The target is UPF0102 protein ACGLYG10_2655 from Actinomyces: MQPAPTTTPTDPRRLIGQRGEAIAAHYLSDSGWRILDRNWRPGPCLRGEVDIVALQPHPDGLGTLVIVEVKTRTSAVAGPPAEAVDARKLARLRTLAVAWAATHPVPHAGLRLDVVSVQLRAGRPALLRHHRGVGD

The starting binder is a nanobody (VHH): QVQLQESGGGLVQAGGSLRLSCAASGNISSIGTSGWYRQAPGKEREFVAAITRGGLTAYADSVKGRFTISRDNAKNTVYLQMNSLKPEDTAVYYCASGGPRYWGQGTQVTVSS

The two are predicted to dock like this:
């Protein structure tokens, strides 16, 4: 017997975003990355949110701390490439990355910003693209 | 172990400037990120600014454009240049390193109107 629906409707965009983030996190874990944090907010003194914080392992040393922005859509939208991040968003993400590193005791040799785009497709596996080092 | 020693605090009029220093000693090779935090009376300690070993910086929104964090690798010292100080910047300022595992004892900054 399935539970009854809730009386409060869930925003469909929130559900789409949550599924995209779960797919991205699974992909990163399958790639050998360690997921350190999700949906992180630094508190009231610094605005913004980080979708995923992960450690990319390096065989011979400390790994790279990677802030991953996840972009989820349900269509093959014509427009800017998924890896395109405007300068203000990029600066914000860079600030959040350093702030996370300053508040969490995780050894790392480098720090990078990545974008993972997820296209959800009805009845088919999602398409995922991983864009490394955006704004370098 | 890492020891951190802050200096440069004091009393200054609004609009003035101060430069804080944080000298590190001990096993500093393991430190990737260093930062400044502050705590006003009756408030929680809050993030101010941080700098990575590679020179990337981050600032709290309330200090961006007024404060500048920097480092001198030869002296193992991190600086916080504070310009255009306001009474709401009054706090004990703490240096922290190692994400933050190591803390200094704090230096008082008081900004009078």
């Amino acid at each position: 017997m399935q539970p009854a629906p809730t009386t409060t409707p869930t925003d469909p965009r929130r559900l789409i975003g949550q599924r995209g983030e779960a797919i991205a996190a699974h992909y990163l874990s399958d790639s050998g990355w360690r997921i350190l944090d999700r949906n992180w907010r630094p508190g009231p003194c610094l605005r913004g949110e980080v979708d995923i914080v992960a450690l990319q392992p390096h065989p011979d040393g400390l790994g790279t701390l990677v802030i991953v922005e996840v972009k989820t859509r349900t269509s093959a939208v014509a427009g800017p490439p998924a890896e395109a991040v405007d300068a203000r968003k990029l600066a914000r993400l860079r600030t959040l990355a350093v702030a996370w590193a300053a508040t969490h005791p995780v050894p790392h040799a480098g720090l990078r910003l990545d974008v993972v785009s997820v296209q959800l497709r009805a009845g088919r596996p999602a398409l995922l693209r991983h864009h490394r080092g955006v704004g370098d | 172990q890492v020891q951190l020693q802050e200096s440069g605090g004091g009393l200054v009029q609004a609009g003035g400037s101060l430069r804080l220093s944080c000298a590190a000693s001990g096993n500093i090779s393991s430190i990737g990120t260093s930062g400044w935090y502050r705590q006003a009376p009756g408030k929680e300690r809050e993030f101010v600014a941080a700098i990575t070993r590679g020179g990337l910086t981050a600032y709290a929104d309330s200090v961006k454009g007024r404060f500048t964090i920097s480092r001198d690798n030869a002296k193992n010292t991190v600086y916080l240049q504070m310009n255009s100080l306001k009474p709401e910047d009054t706090a004990v300022y703490y240096c922290a390193s190692g994400g933050p595992r190591y803390w200094g004892q704090g230096t008082q900054v008081t900004v009078s109107s």

The site on the target comprises helical residues R94, T95, V98, A99, A101, A102 and T103, strand residue L111, and loop residues C45, L46, R47, H104 and P105. Numbering is sequential along each chain rather than by an antibody scheme. Every replacement is in the binder, and each mutant is built from and compared with the incumbent, the best design so far. All structures and binding effects here are computed, not measured in a laboratory.

T33D changes a CDR1 threonine resting against target A101 and A102, while I51V in CDR2 and G98D in CDR3 change residues that graze target V98 and P105, respectively. Do they bring about stronger binding than that of the starting design?

Result: No, predicted binding weakens, and the starting design stays. The mutant has no reliable pose. Two new carboxylates may suit this largely nonpolar patch poorly, but no single replacement can be blamed.

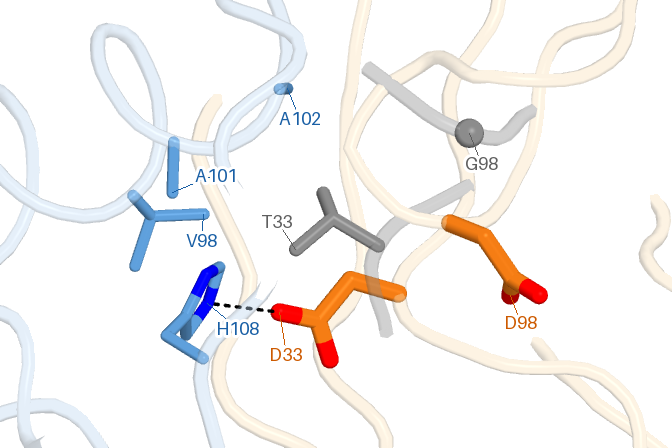
T33D and G98D with target V98, A101, A102 and H108, showing old side chains in gray, new ones in orange and target residues in blue. The close-ups each come from a single predicted structure, whose polar contacts are dashed; the description keeps to bonds found in a majority of the models.

In CDR2, L56 lightly touches target R94, V98 and L111; in CDR3, G99 shares a backbone hydrogen bond with target H104. Claim: the mutant with L56M and G99S binds about as well as the incumbent. True or false?

Result: False; it is predicted to bind better and becomes the incumbent. M56 settles against target R94 and V98, while S99 only skims target P105, V106 and P107. Binder R101 gains a hydrogen bond to the backbone of target A102, and binder P100 leaves target T103. Flexible methionine may fit the helix better, though neither replacement is tested alone.

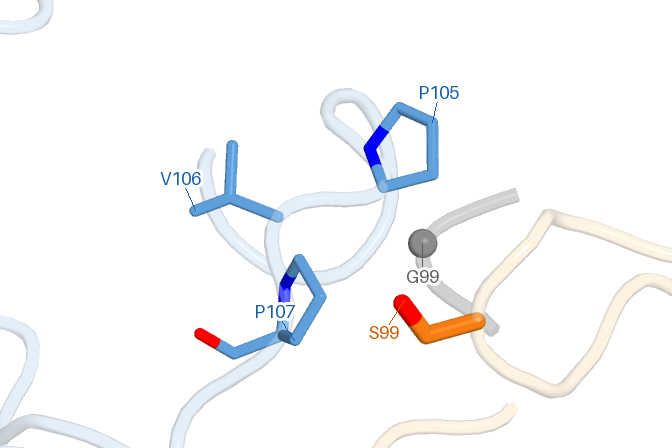
G99S with target P105, V106 and P107, the old binder overlaid on the new pose.

Binder G98 now has no consistent contact with the target. Can G98D alone be regarded as beneficial?

Result: No, it is predicted to be detrimental and is dropped. The mutant cannot be placed with confidence. CDR3 may miss glycine's flexibility or accommodate the charge poorly in this sequence context.

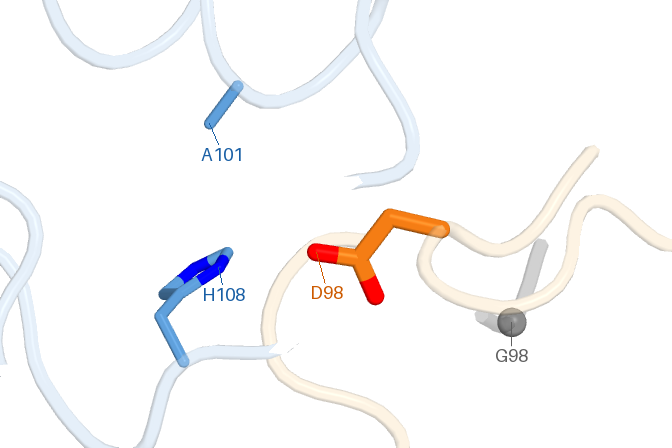
G98D with target A101 and H108.

T33I puts a larger, nonpolar side chain where threonine meets target A101 and A102. Does it bring about stronger binding than the incumbent's?

Result: No, modelled binding weakens, so T33 stays. No dependable pose emerges. Isoleucine keeps threonine's branching near the backbone, and its extra bulk may sit awkwardly against the helix.

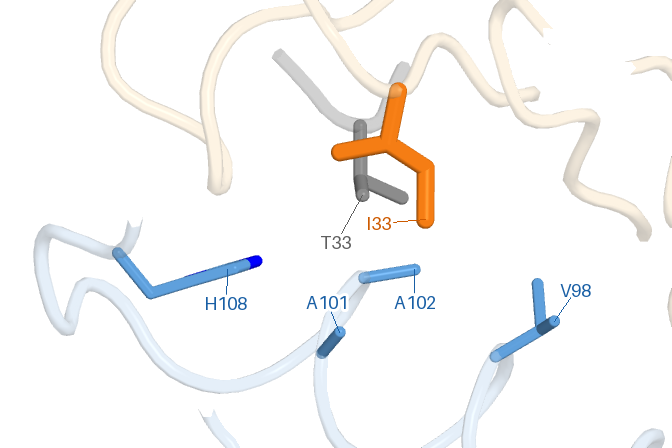
T33I with target V98, A101, A102 and H108.

T33L changes the same threonine, together with Y59T and R101K. Binder Y59, in CDR2, grazes target L46 and T95, while binder R101 bonds to the backbone of target A102 and leans on target P105. Claim: this mutant and the incumbent bind about equally. True or false?

Result: True, about equally in the prediction, and the incumbent stays. L33 keeps both alanine contacts, but K101 has no steady partner. New packing of binder F47 against target A102 and T103, and of binder A58 against target A99, may offset that loss.

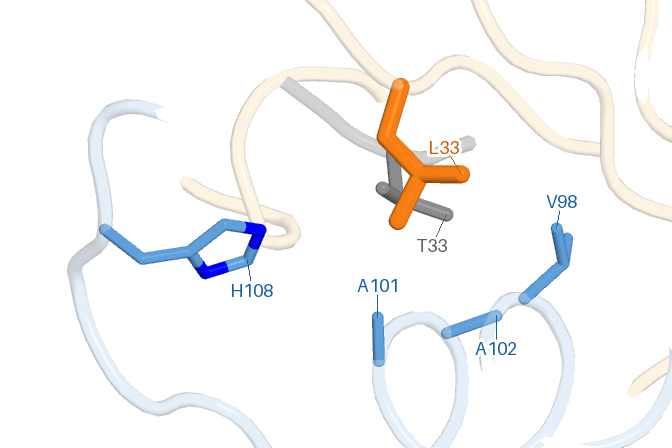
T33L with target V98, A101, A102 and H108.

T33K replaces the threonine beside target A101 and A102 with lysine, and I51F enlarges a residue that brushes target V98. Can the pair be regarded as beneficial for engaging the target?

Result: No, it is predicted to be strongly detrimental and is discarded. There is no trustworthy pose to inspect. A long, charged side chain facing alanines could be responsible, as could crowding by the phenylalanine ring.

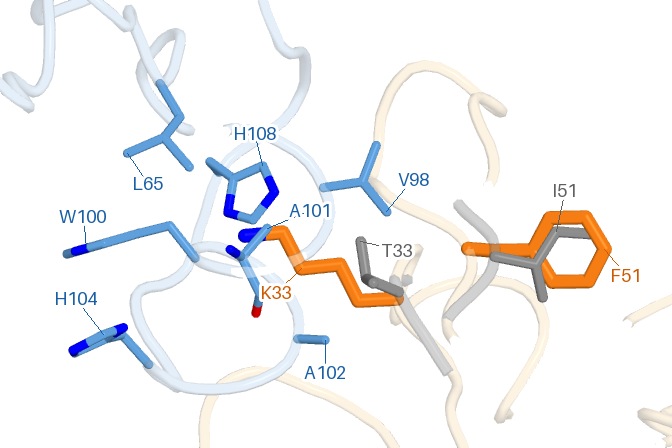
T33K and I51F, overlaid on the earlier design's pose, with target residues including V98, W100, A101 and A102.

Binder A50 lightly contacts target V98 and A102, its CDR2 neighbour T57 brushes target T95 and V98, and binder S99 skims target P105, V106 and P107. Do A50M, T57M and S99D together strengthen binding?

Result: No, computed binding weakens greatly, and none is kept. The bound arrangement is uncertain. The methionines may need more room than the helix leaves, or aspartate may suit the nonpolar target loop poorly.

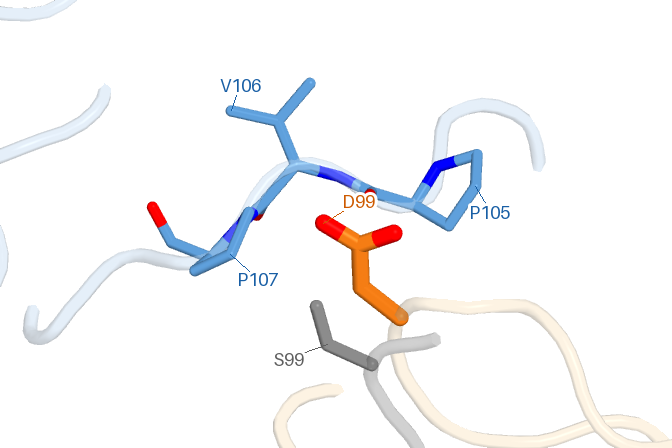
S99D, overlaid on the earlier design's pose, with target P105, V106 and P107.

T33M offers target A101 and A102 a long, unbranched side chain in place of threonine. Claim: this mutant and the incumbent bind about equally. True or false?

Result: False; the mutant is predicted to bind far worse and is set aside, with no convincing pose. Since similarly sized leucine is tolerated here, at least alongside other replacements, shape probably matters more than volume alone.

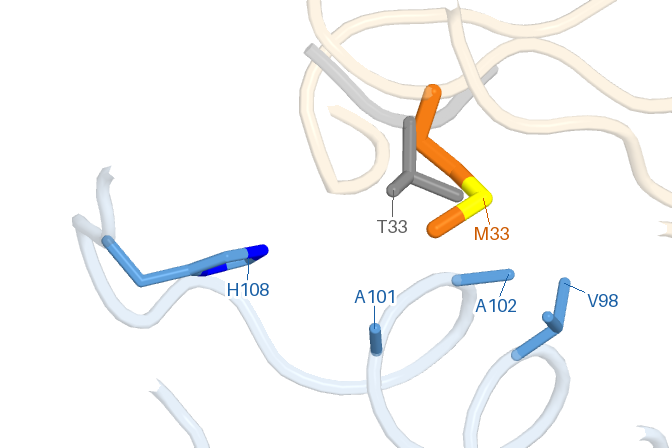
T33M with target V98, A101, A102 and H108.

A50P replaces the alanine that just reaches target V98 and A102. Can it be regarded as beneficial?

Result: No, it is detrimental in the prediction, and A50 remains. The mutant finds no reliable placement. Proline restricts the backbone and removes its amide hydrogen, which may distort the beginning of CDR2.

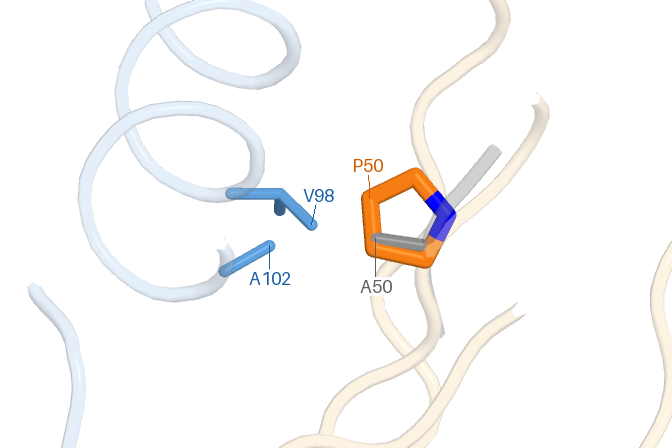
A50P with target V98 and A102.

S34T adds a methyl group to a CDR1 residue with no lasting target contact. Does it bring about stronger binding than the incumbent's?

Result: Yes, stronger binding is predicted, and S34T joins the incumbent. T34 also lacks a steady target contact, but binder S99 gains a hydrogen bond to the backbone of target P105. The effect is probably indirect, perhaps through internal packing that positions CDR3.

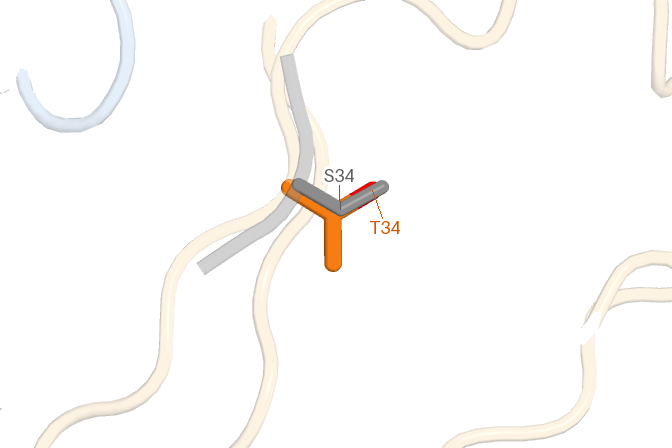
S34T, with no target residue near enough to be drawn.

Binder T57 grazes target V98, while binder S99 now lies against target P105 and P107 and bonds to the former's backbone. Claim: the mutant with T57E and S99V binds about as well as the incumbent. True or false?

Result: False; it is expected to bind worse and is dropped. E57 still grazes target V98, and binder V99 keeps both proline contacts but has no hydroxyl for the hydrogen bond. In the framework, Y37 gains contact with target T103 and E46 with target C45, while D61 loses its backbone bond to target C45. The lost bonds may outweigh the added packing.

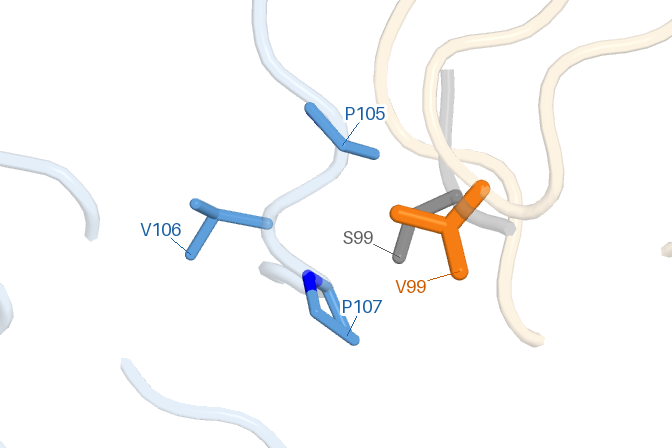
S99V with target P105, V106 and P107.

P100I replaces a CDR3 proline that currently has no stable target contact. Can it be regarded as beneficial for engaging the target?

Result: No, it is computed to be detrimental, and the incumbent stands. I100 only brushes target A102, binder F47 loses its packing against target C45, and binder S99 loses its bond to target P105. In this context, proline may help hold the loop in position.

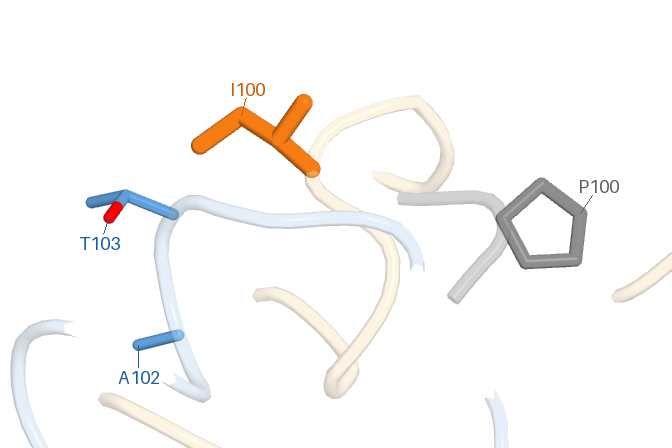
P100I with target A102 and T103, the old binder overlaid on the new pose.

With S34T in place, binder G98 lightly touches target P105. Does G98D bring about stronger binding in this background?

Result: No, predicted binding weakens, and the incumbent is unchanged. D98 makes only glancing contacts with target A101, H104, P105, V106 and H108. In this pose, the carboxylate may shed some water without gaining a good bonding partner.

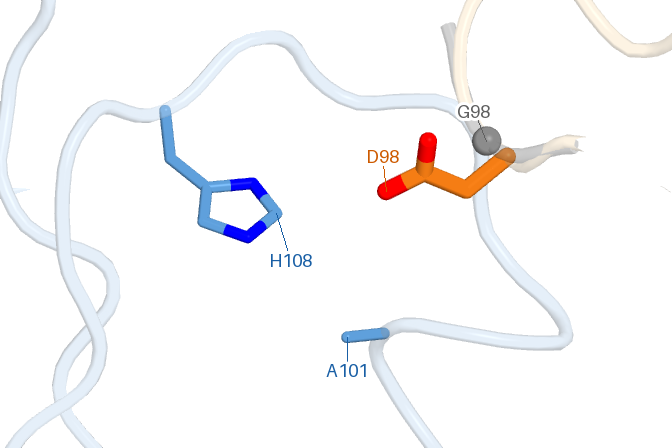
G98D with target A101 and H108.

S30R in CDR1 is combined with G98D and P100I. Binder S30 and P100 have no steady target contact, and binder G98 grazes target P105. Claim: this mutant and the incumbent bind about equally. True or false?

Result: False; the mutant is predicted to bind better, and all three replacements are carried forward. R30 has no steady target contact and D98 merely grazes target P105, but I100 packs against target T103. Binder S99 trades its bond to target P105 for one to the backbone of target A101, and gains packing against target A102. Binder E46 takes over from F47 against target C45, and binder R101 loosens from target P105.

G98D and P100I each weaken the predicted binding of the same incumbent alone, so the replacements appear to cooperate, perhaps by reseating CDR3. The contacts do not explain what S30R contributes.

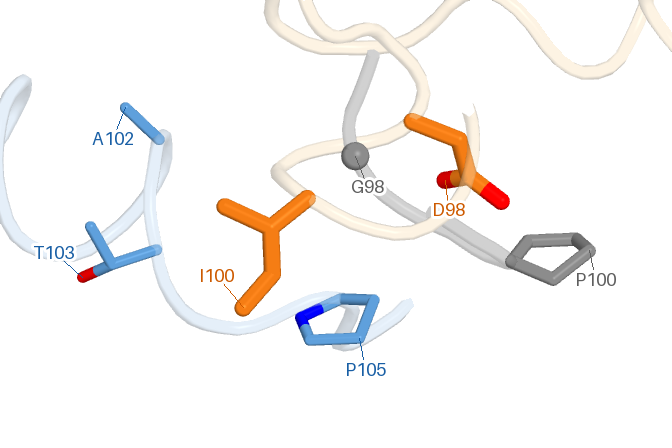
P100I and G98D with target A102, T103 and P105, the old binder overlaid on the new pose.

Binder D98 and R101 both brush target P105. Binder S99 bonds to the backbones of target A101 and H104 and nestles against target A102, H104 and P105. Can D98E, S99N and R101N together be regarded as beneficial?

Result: No, they are predicted to be highly detrimental and are discarded. No credible pose results. Losing the compact, well-connected serine is a plausible cause, though the other replacements may contribute.

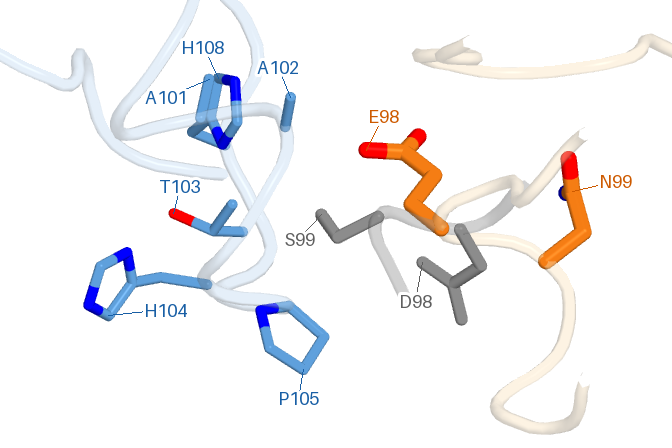
S99N and D98E, overlaid on the earlier design's pose, with target residues including A101, A102, H104 and P105.

In CDR2, T52 presses against target V98 and T57 grazes it; in CDR3, I100 rests on target T103. Do T52L, T57P and I100R bring about stronger binding than the incumbent's?

Result: No, modelled binding weakens sharply, and the incumbent stays. Without a dependable pose, the cause is uncertain: leucine may crowd the helix, proline may distort CDR2, or arginine may disrupt nonpolar packing.

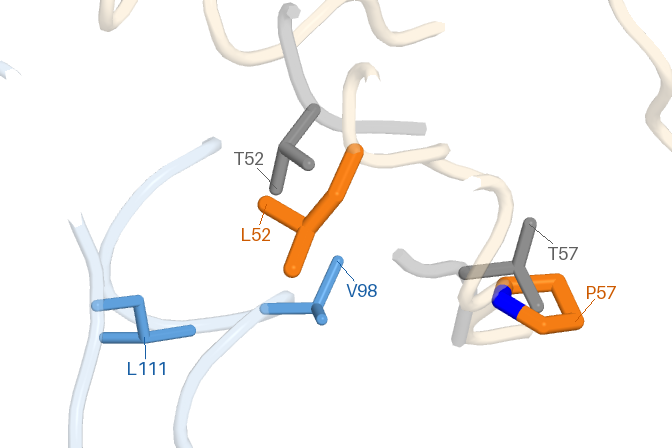
T52L and T57P with target V98 and L111.

The best design overall carries S30R, S34T, L56M, G98D, G99S and P100I. It is predicted to bind far better than the starting design, with moderate confidence in its modelled interface.

Its sequence is: QVQLQESGGGLVQAGGSLRLSCAASGNISRIGTTGWYRQAPGKEREFVAAITRGGMTAYADSVKGRFTISRDNAKNTVYLQMNSLKPEDTAVYYCASDSIRYWGQGTQVTVSS

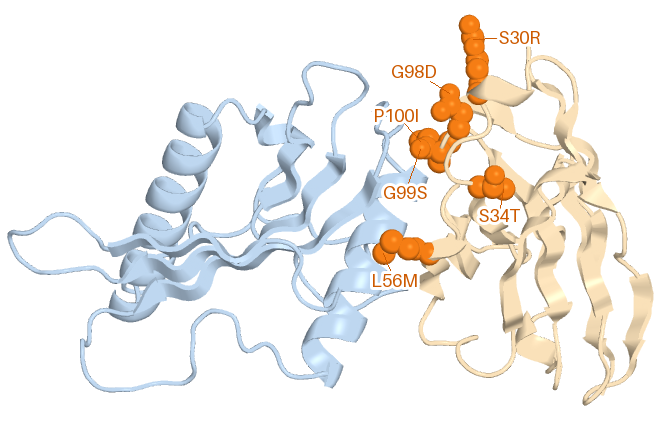
The whole final complex, with the target in pale blue, the binder in pale orange and the side chains that differ from the start as orange spheres.

Against this target, the predictions favor close packing by uncharged side chains along the helix, with hydrogen bonds to the target's backbone near the helix end. Threonine at binder position 33 covers target A101 and A102. Compact T52 and A58 and flexible M56 of the binder gather around target V98, with A58 also reaching target T95 and M56 reaching target R94 and L111. Framework E46 and A60 lie against target C45, to which binder D61 makes a backbone hydrogen bond.

In CDR3, the predictions favor a small hydroxyl-bearing residue at 99, bonding to target A101 and H104, with indirect support from threonine at binder position 34. Nonpolar I100 against target T103 and aspartate at binder position 98 are favored only in the combination that includes R30. The predictions argue against adding either alone, and against isoleucine or methionine at binder position 33 or proline at 50. Less certainly, because such replacements appear only in combinations, they also disfavor charge at 33 and the loss of binder T57 or S99.